Design review of a minibinder against FAM33A

The target was protein FAM33A from Cyprinodontoidei.

Target sequence: MEQTVDKLESMFLKSEADLEYIERRLKLDFINGASARGSFAKENVAGILENLKSIKAKHSLLRCQVSQITDAQKGSMELIRNRLSTAMELIKHCQQASHLEVESLAESEQESAMFLDSTITSITAEL

Starting binder sequence: NNGGDDEAMTAFLQRVLALLRAVRLMTARLRSRAVREGETDAEGYLQAAIDIVDDAIDITKALLN

Co-folded model of the target and the binder:
């Protein structure tokens, strides 16, 4: 389930490494080309390096934004679980305090509530 | 991976939404019984539970959008 977050993080780390490698190669090509050619080729490589720097900054920002969204999703799932748990506790307390019959709760509804609680617990534990 | 993870998450959240609506209906039925039996304290607790479930429904809908 949340292995998608790990995949995205790994993908962003690889992309950052690849961008750094490309930048290093372009700088070496720039140094080698400067001695053999005029300043015109040097300016083209410098422009490419400046563009690469901008792309790296945007990539880093996107990585941060994806991480923030992922954290918000995990928090929302935990909140849903906590809300349901609190509501079920209130219902149980109400039934005990007022002596309402247990038969008023459908068996299938009880099974669905238990299934949901177990499933959300499993998902949030893996996240 | 390919749409499979997104599809599984959407299907799960739809099941969560369906369950929350079932719990809401069950709670509303129980609240109606409490009103008919004059259980004022039970009525109050059950209304609070409905409000809490409605909040969870809103959150689940937001995750589906």

Binding was never measured, and every structure and effect described here is a computed prediction.

The first candidate, F12Q + A56D, made the modelled interaction much weaker than that of the starting design. F12, on the binder's first helix, had rested against target L116 and T119, while A56, on the second helix, met target I80 and R83. The mutated binder could not be placed on the target with confidence. Putting polar groups into two nonpolar contacts was a likely cause, though the share of each mutation was unknown.

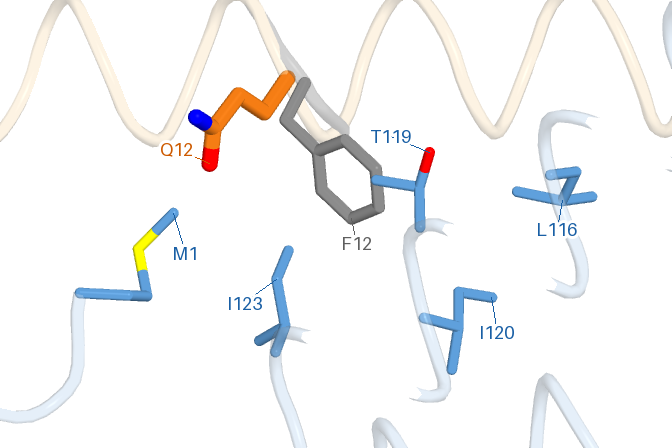
F12Q, overlaid on the starting design's pose near target L116 and T119, with the old side chain in gray, the new one in orange and target residues in blue. In every panel, a dashed line is a polar contact in that particular model; the description keeps to bonds found in a majority of the models.

L63V, also made in the starting design, weakened the predicted interaction. L63 lay near the end of the second helix and touched target S76, and with valine there the binder's position became uncertain. Valine is shorter than leucine and branches next to the backbone, so it may have reached the target less well or suited the helix less.

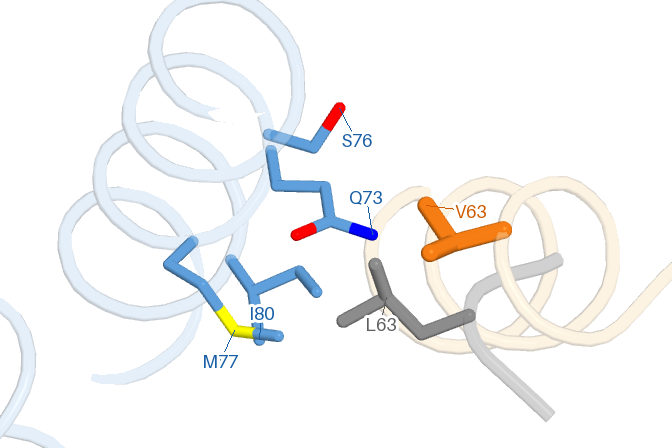
L63V beside target Q73, S76, M77 and I80.

With M26K, the modelled interaction grew stronger. The methionine, on the first helix, had lain against target I91 and L105. Lysine instead contacted target E103, hydrogen-bonded to the backbone of S104 and formed a salt bridge with E109, while binder I52 picked up target T86. A long side chain ending in a positive charge appeared to suit this acidic stretch of the target. The candidate became the parent, the design in which subsequent mutations were made.

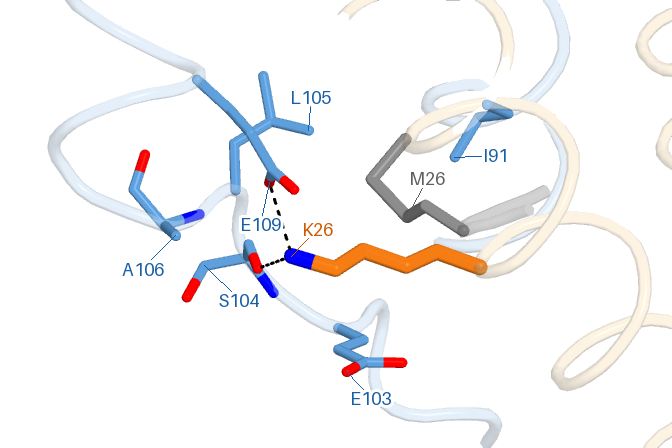
M26K among target I91, E103, S104, L105 and E109.

R15Q + K26Y left the modelled interaction far weaker than the parent's. Binder R15 had leaned on target F115, which glutamine only grazed. Tyrosine at position 26 met target I91, S104 and L105 and hydrogen-bonded to Q95 and the backbone of E103, but the salt bridge to E109 was gone. Binder L30 also lost target L100, while binder R33 gained target E101. The tyrosine's new contacts apparently could not make up for the lost charge pair, the looser packing elsewhere, or both.

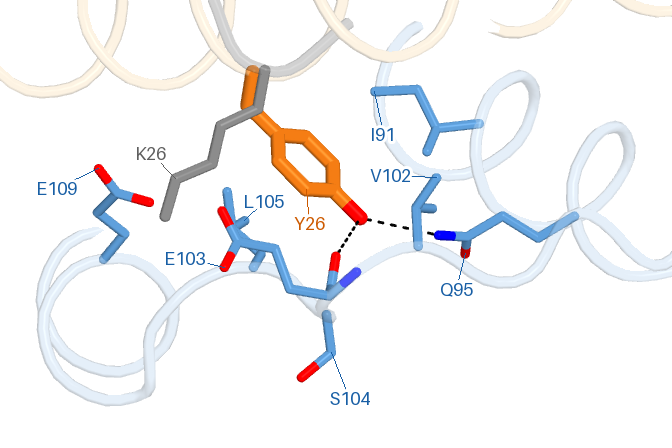
K26Y with target I91, Q95, E103, S104, L105 and E109.

Next came L19M + E39S, and the predicted interaction weakened sharply. In the parent, L19 on the first helix sat against target E109, S112 and A113, and E39, in the loop between the binder's helices, touched target S98 and L100. No reliable arrangement of the complex emerged for the candidate. Serine removed both reach and charge, and methionine is more flexible than leucine, so either could have contributed.

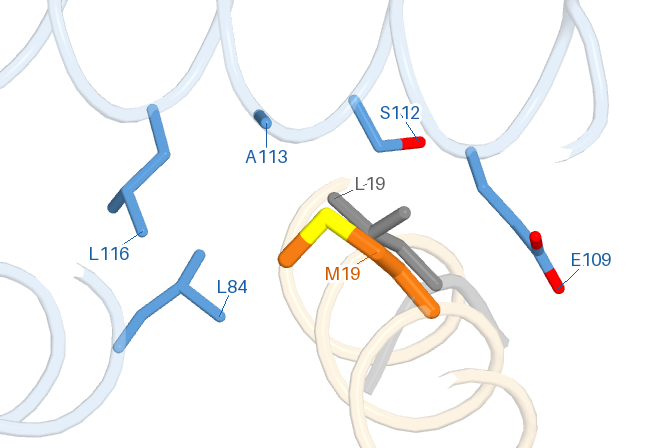
L19M near target E109, S112 and A113.

R33W + I52Y gave a weaker modelled interaction. Tryptophan at position 33, late in the first helix, touched target L100 as arginine had. Tyrosine at position 52, on the second helix, kept isoleucine's contacts with target R83 and T86 and added L90. Binder A49 and A56 gained target I91 and I80 respectively, whereas binder E39 lost target S98 and binder Y45 lost target C94. The larger rings may have shifted the fit, but these mixed changes offered no clear explanation.

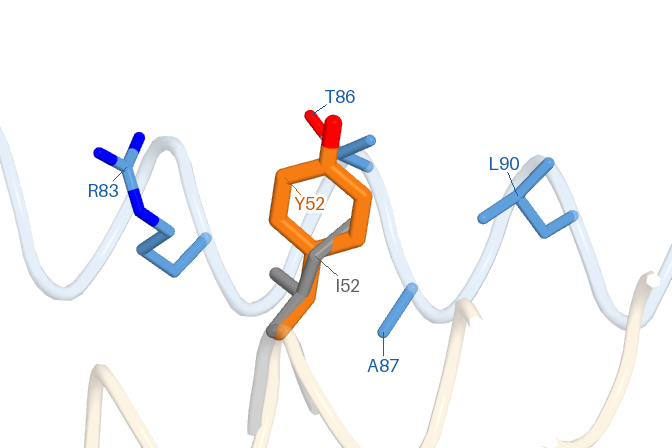
I52Y alongside target R83, T86, A87 and L90.

For L30Y + R33W, the computed interaction was much weaker. Binder L30 had nestled against L100 and V102 in a target loop, with binder R33 also touching L100, and the candidate had no dependable placement. Because the previous candidate had still docked while carrying R33W, suspicion fell on the bulk of tyrosine at position 30, alone or crowded by the tryptophan one helical turn away.

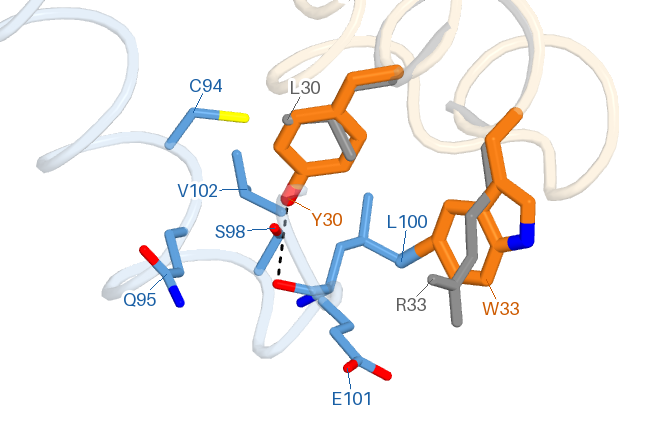
L30Y + R33W near target S98, L100, E101 and V102.

E39Q + A56V greatly weakened the modelled interaction. The parent's E39 contacted target S98 and L100, and its A56 contacted target R83. The new complex was too uncertain for its contacts to be read. Valine may have been too bulky where alanine approached the target helix, and glutamine removed a charge from the binder's loop, but the two effects could not be separated.

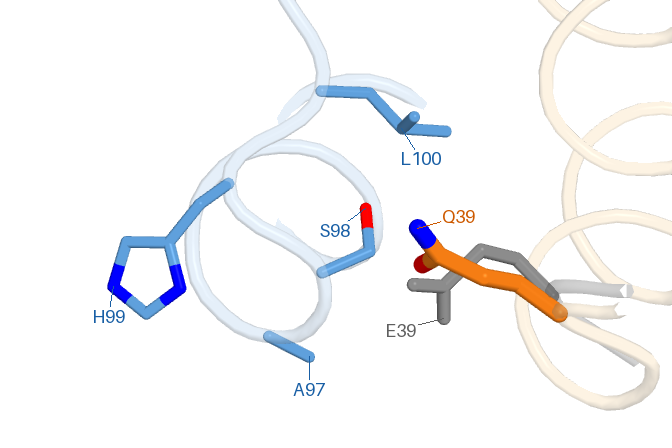
E39Q beside target A97, S98, H99 and L100.

D41I + I52E strengthened the predicted interaction. D41, at the start of the binder's second helix, had made no consistent contact, and isoleucine there just brushed target A97. Glutamate at position 52 kept the contacts with target R83 and T86, added A87 and formed a salt bridge with R83. Binder A48 and A49 also gained target L90 and I91 respectively. Pairing an acid with the arginine was the most evident explanation, although D41I could have helped too. Both mutations joined M26K in the new parent.

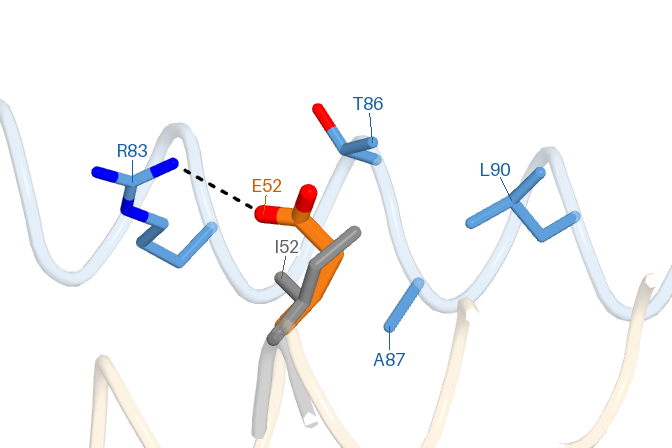
I52E with target R83, T86, A87 and L90.

V16T + V23D made the modelled interaction stronger. On the first helix, V16 had rested on target L116, whereas threonine only skimmed I80, F115 and L116. V23 had touched target L84, but aspartate lay against S108 and E109 and hydrogen-bonded to S108 and S112. Binder L19 gained target F115, and binder K26 gained target L105 and a hydrogen bond to S104. Meanwhile binder M9 and L13 lost target M77, and binder F12 lost target L116. Serine hydroxyls are good partners for a carboxylate, and those bonds plausibly outweighed the lost nonpolar packing, though neither mutation was tested alone. Both were carried forward into the parent.

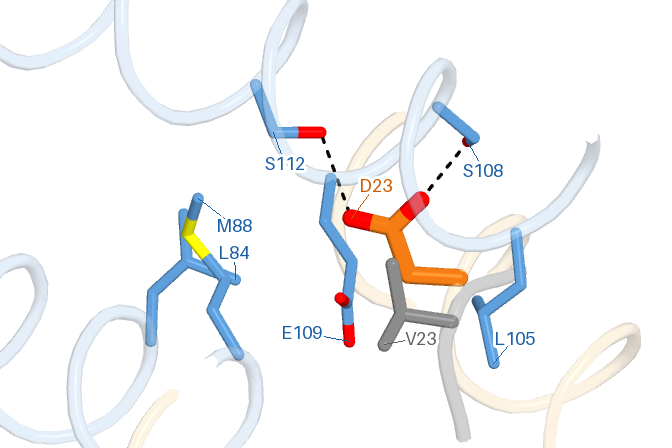
V23D among target L84, S108, E109 and S112.

L63M left the predicted interaction essentially unchanged. Methionine preserved leucine's contact with target S76 and extended to Q73 and M77, without evident benefit. Taken with L63V, this suggested that the position needed a helix-friendly side chain of about leucine's length and gained little from further reach. The parent kept its leucine.

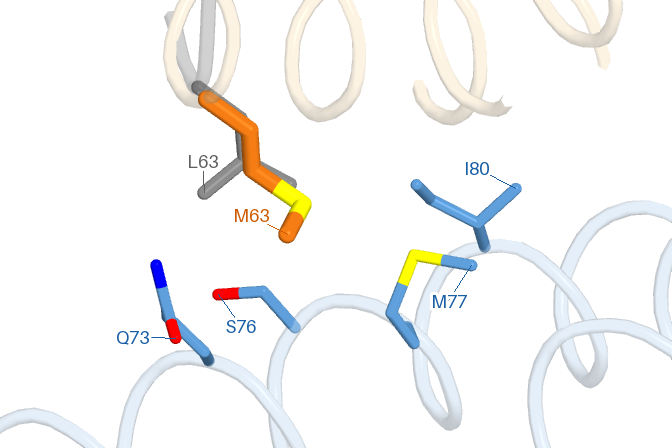
L63M next to target Q73, S76, M77 and I80.

With D5W + L30I, the modelled interaction stayed about level. Tryptophan, near the binder's amino terminus, retained aspartate's contact with target T4 and added Q73. Isoleucine at position 30 held target V102 and L105, as leucine had, and added L100. Binder A49 gained target I91, but binder K26 lost its hydrogen bond to target S104 and binder I41 lost target A97. The gains and losses may have cancelled, and neither mutation was retained.

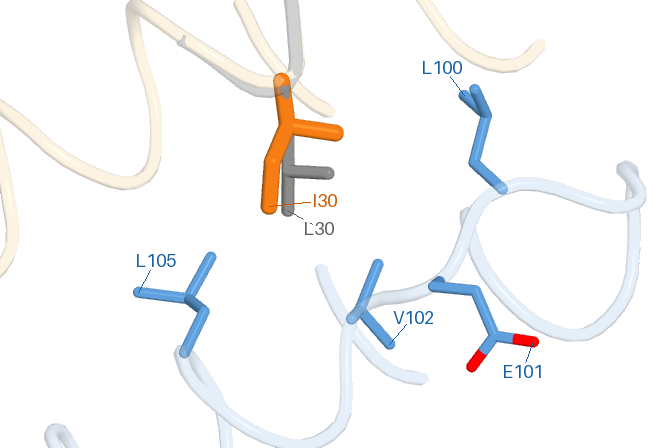
L30I near target L100, V102 and L105.

E39S + Y45L produced a far weaker predicted interaction. In the parent, E39 touched target S98, and Y45 on the second helix spread across target L90, H93, C94 and A97. The candidate could not be docked with any certainty. Leucine probably could not cover the surface spanned by the aromatic ring, but E39S had already appeared in a much weaker candidate and might have been enough by itself.

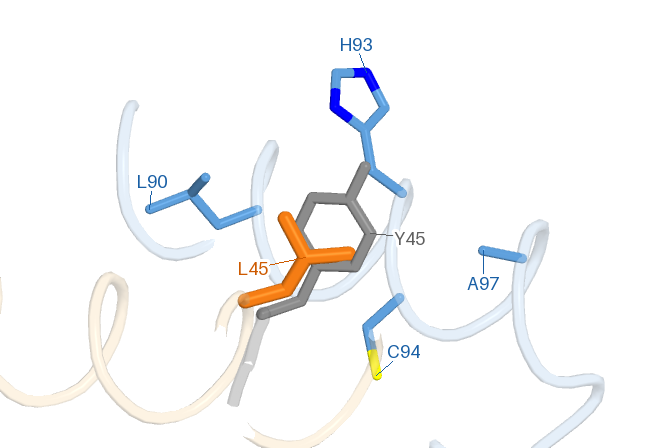
Y45L against target L90, H93, C94 and A97.

After D5T + A34E, the modelled interaction was much weaker. Binder D5 had contacted target T4, and A34, at the far end of the first helix, had lightly touched target L100. No trustworthy geometry was obtained for the new side chains. Since position 5 had accepted tryptophan in another pair, the larger, charged glutamate beside a target leucine seemed the likelier cause, though threonine was not ruled out.

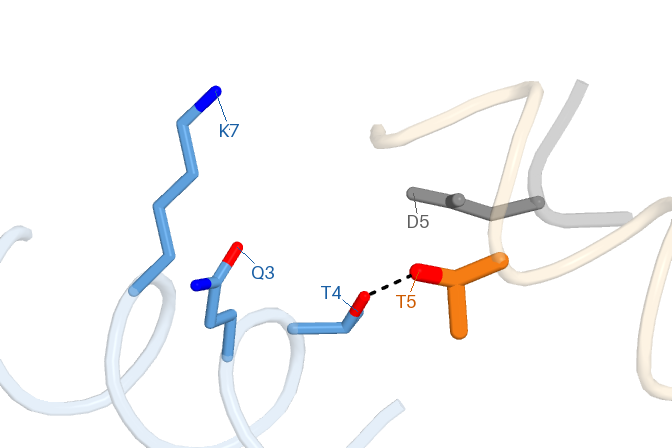
D5T beside target Q3, T4 and K7.

A34F + I59W weakened the computed interaction severely. The parent's A34 sat at the edge of target L100, and its I59, on the second helix, fitted against target L79 and I80. With aromatic rings at both positions, the binder had no well-defined place on the target. Both replacements were hydrophobic, which pointed to excess size at one or both sites.

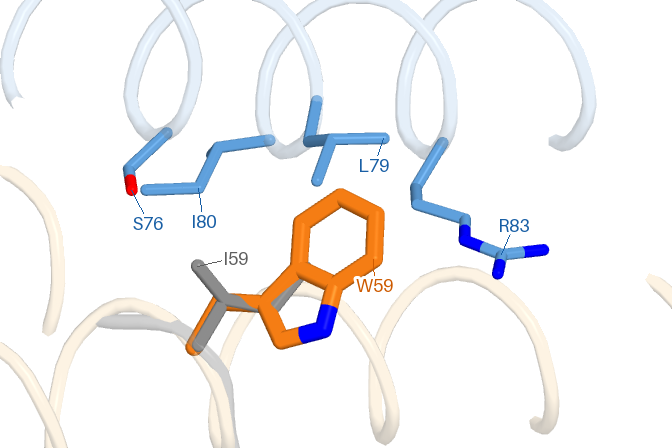
I59W, overlaid on the parent's pose, with target S76, L79, I80 and R83.

E39Q on its own made the modelled interaction much weaker. Glutamate had rested against target S98, while glutamine made only glancing contact with S98 and H99. Changes also appeared far from the loop. Binder D23 lost its packing against target S108 and came close to the like charge of target E109, and binder K26 lost its hydrogen bond to target S104, although binder M9 and F12 regained target M77 and L116 respectively. The local contacts hardly explained so large an effect, but the glutamate may have helped set how the first helix lay on the target. This also made it harder to blame L19M, A56V or Y45L, each of which had been paired with a mutation of E39.

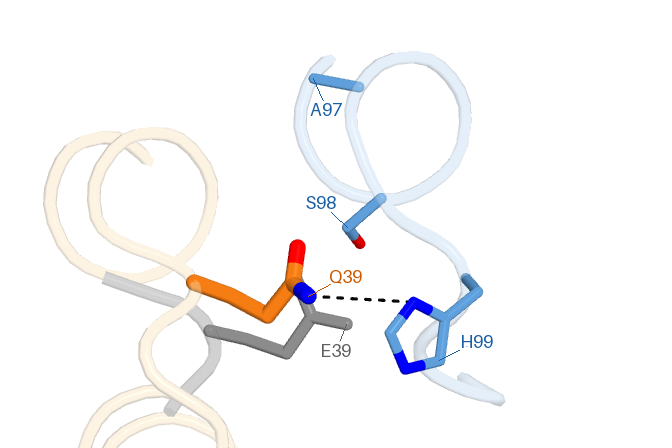
E39Q with target A97, S98 and H99.

The best design overall was the parent formed at V16T + V23D, which differed from the start by V16T + V23D + M26K + D41I + I52E. Its modelled interaction was far stronger than that of the starting design, and its interface was predicted with confidence.

Final binder sequence: NNGGDDEAMTAFLQRTLALLRADRLKTARLRSRAVREGETIAEGYLQAAIDEVDDAIDITKALLN

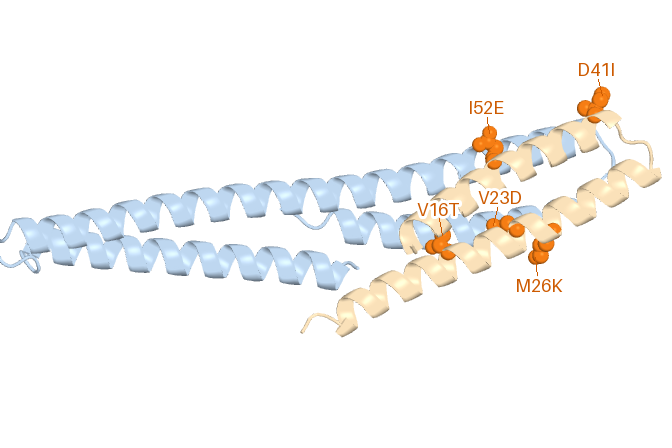
The whole final complex, with the target in pale blue, the binder in pale orange and the side chains that differ from the start as orange spheres.

The predictions favored a binder that combined nonpolar packing with charged side chains matched to the target's polar patches. On the first helix, that meant lysine at position 26, which in the final design hydrogen-bonded to target S104, and aspartate at position 23, facing target S108 and S112. On the second helix, it meant glutamate at position 52, joining binder D55 in salt bridges to target R83. In the loop, it meant keeping glutamate at position 39. Single mutations supported K26 and E39, whereas D23 was favored only together with T16, and E52 together with I41.

The favored packing placed binder F12, R15 and L19 around target F115, a medium aliphatic side chain at position 30 against target V102 and L105, and the ring of binder Y45 across target L90, H93, C94 and A97. It also kept a small A56 and an aliphatic I59 against target I80, with leucine or methionine at position 63 beside target S76. The predictions argued most directly against glutamine at binder position 39 and valine at 63. On the less certain evidence of paired mutations, they also disfavored aromatic rings at binder positions 26, 30, 33, 52 and 59, larger residues in place of A34 or A56, and replacement of F12, R15, L19 or Y45.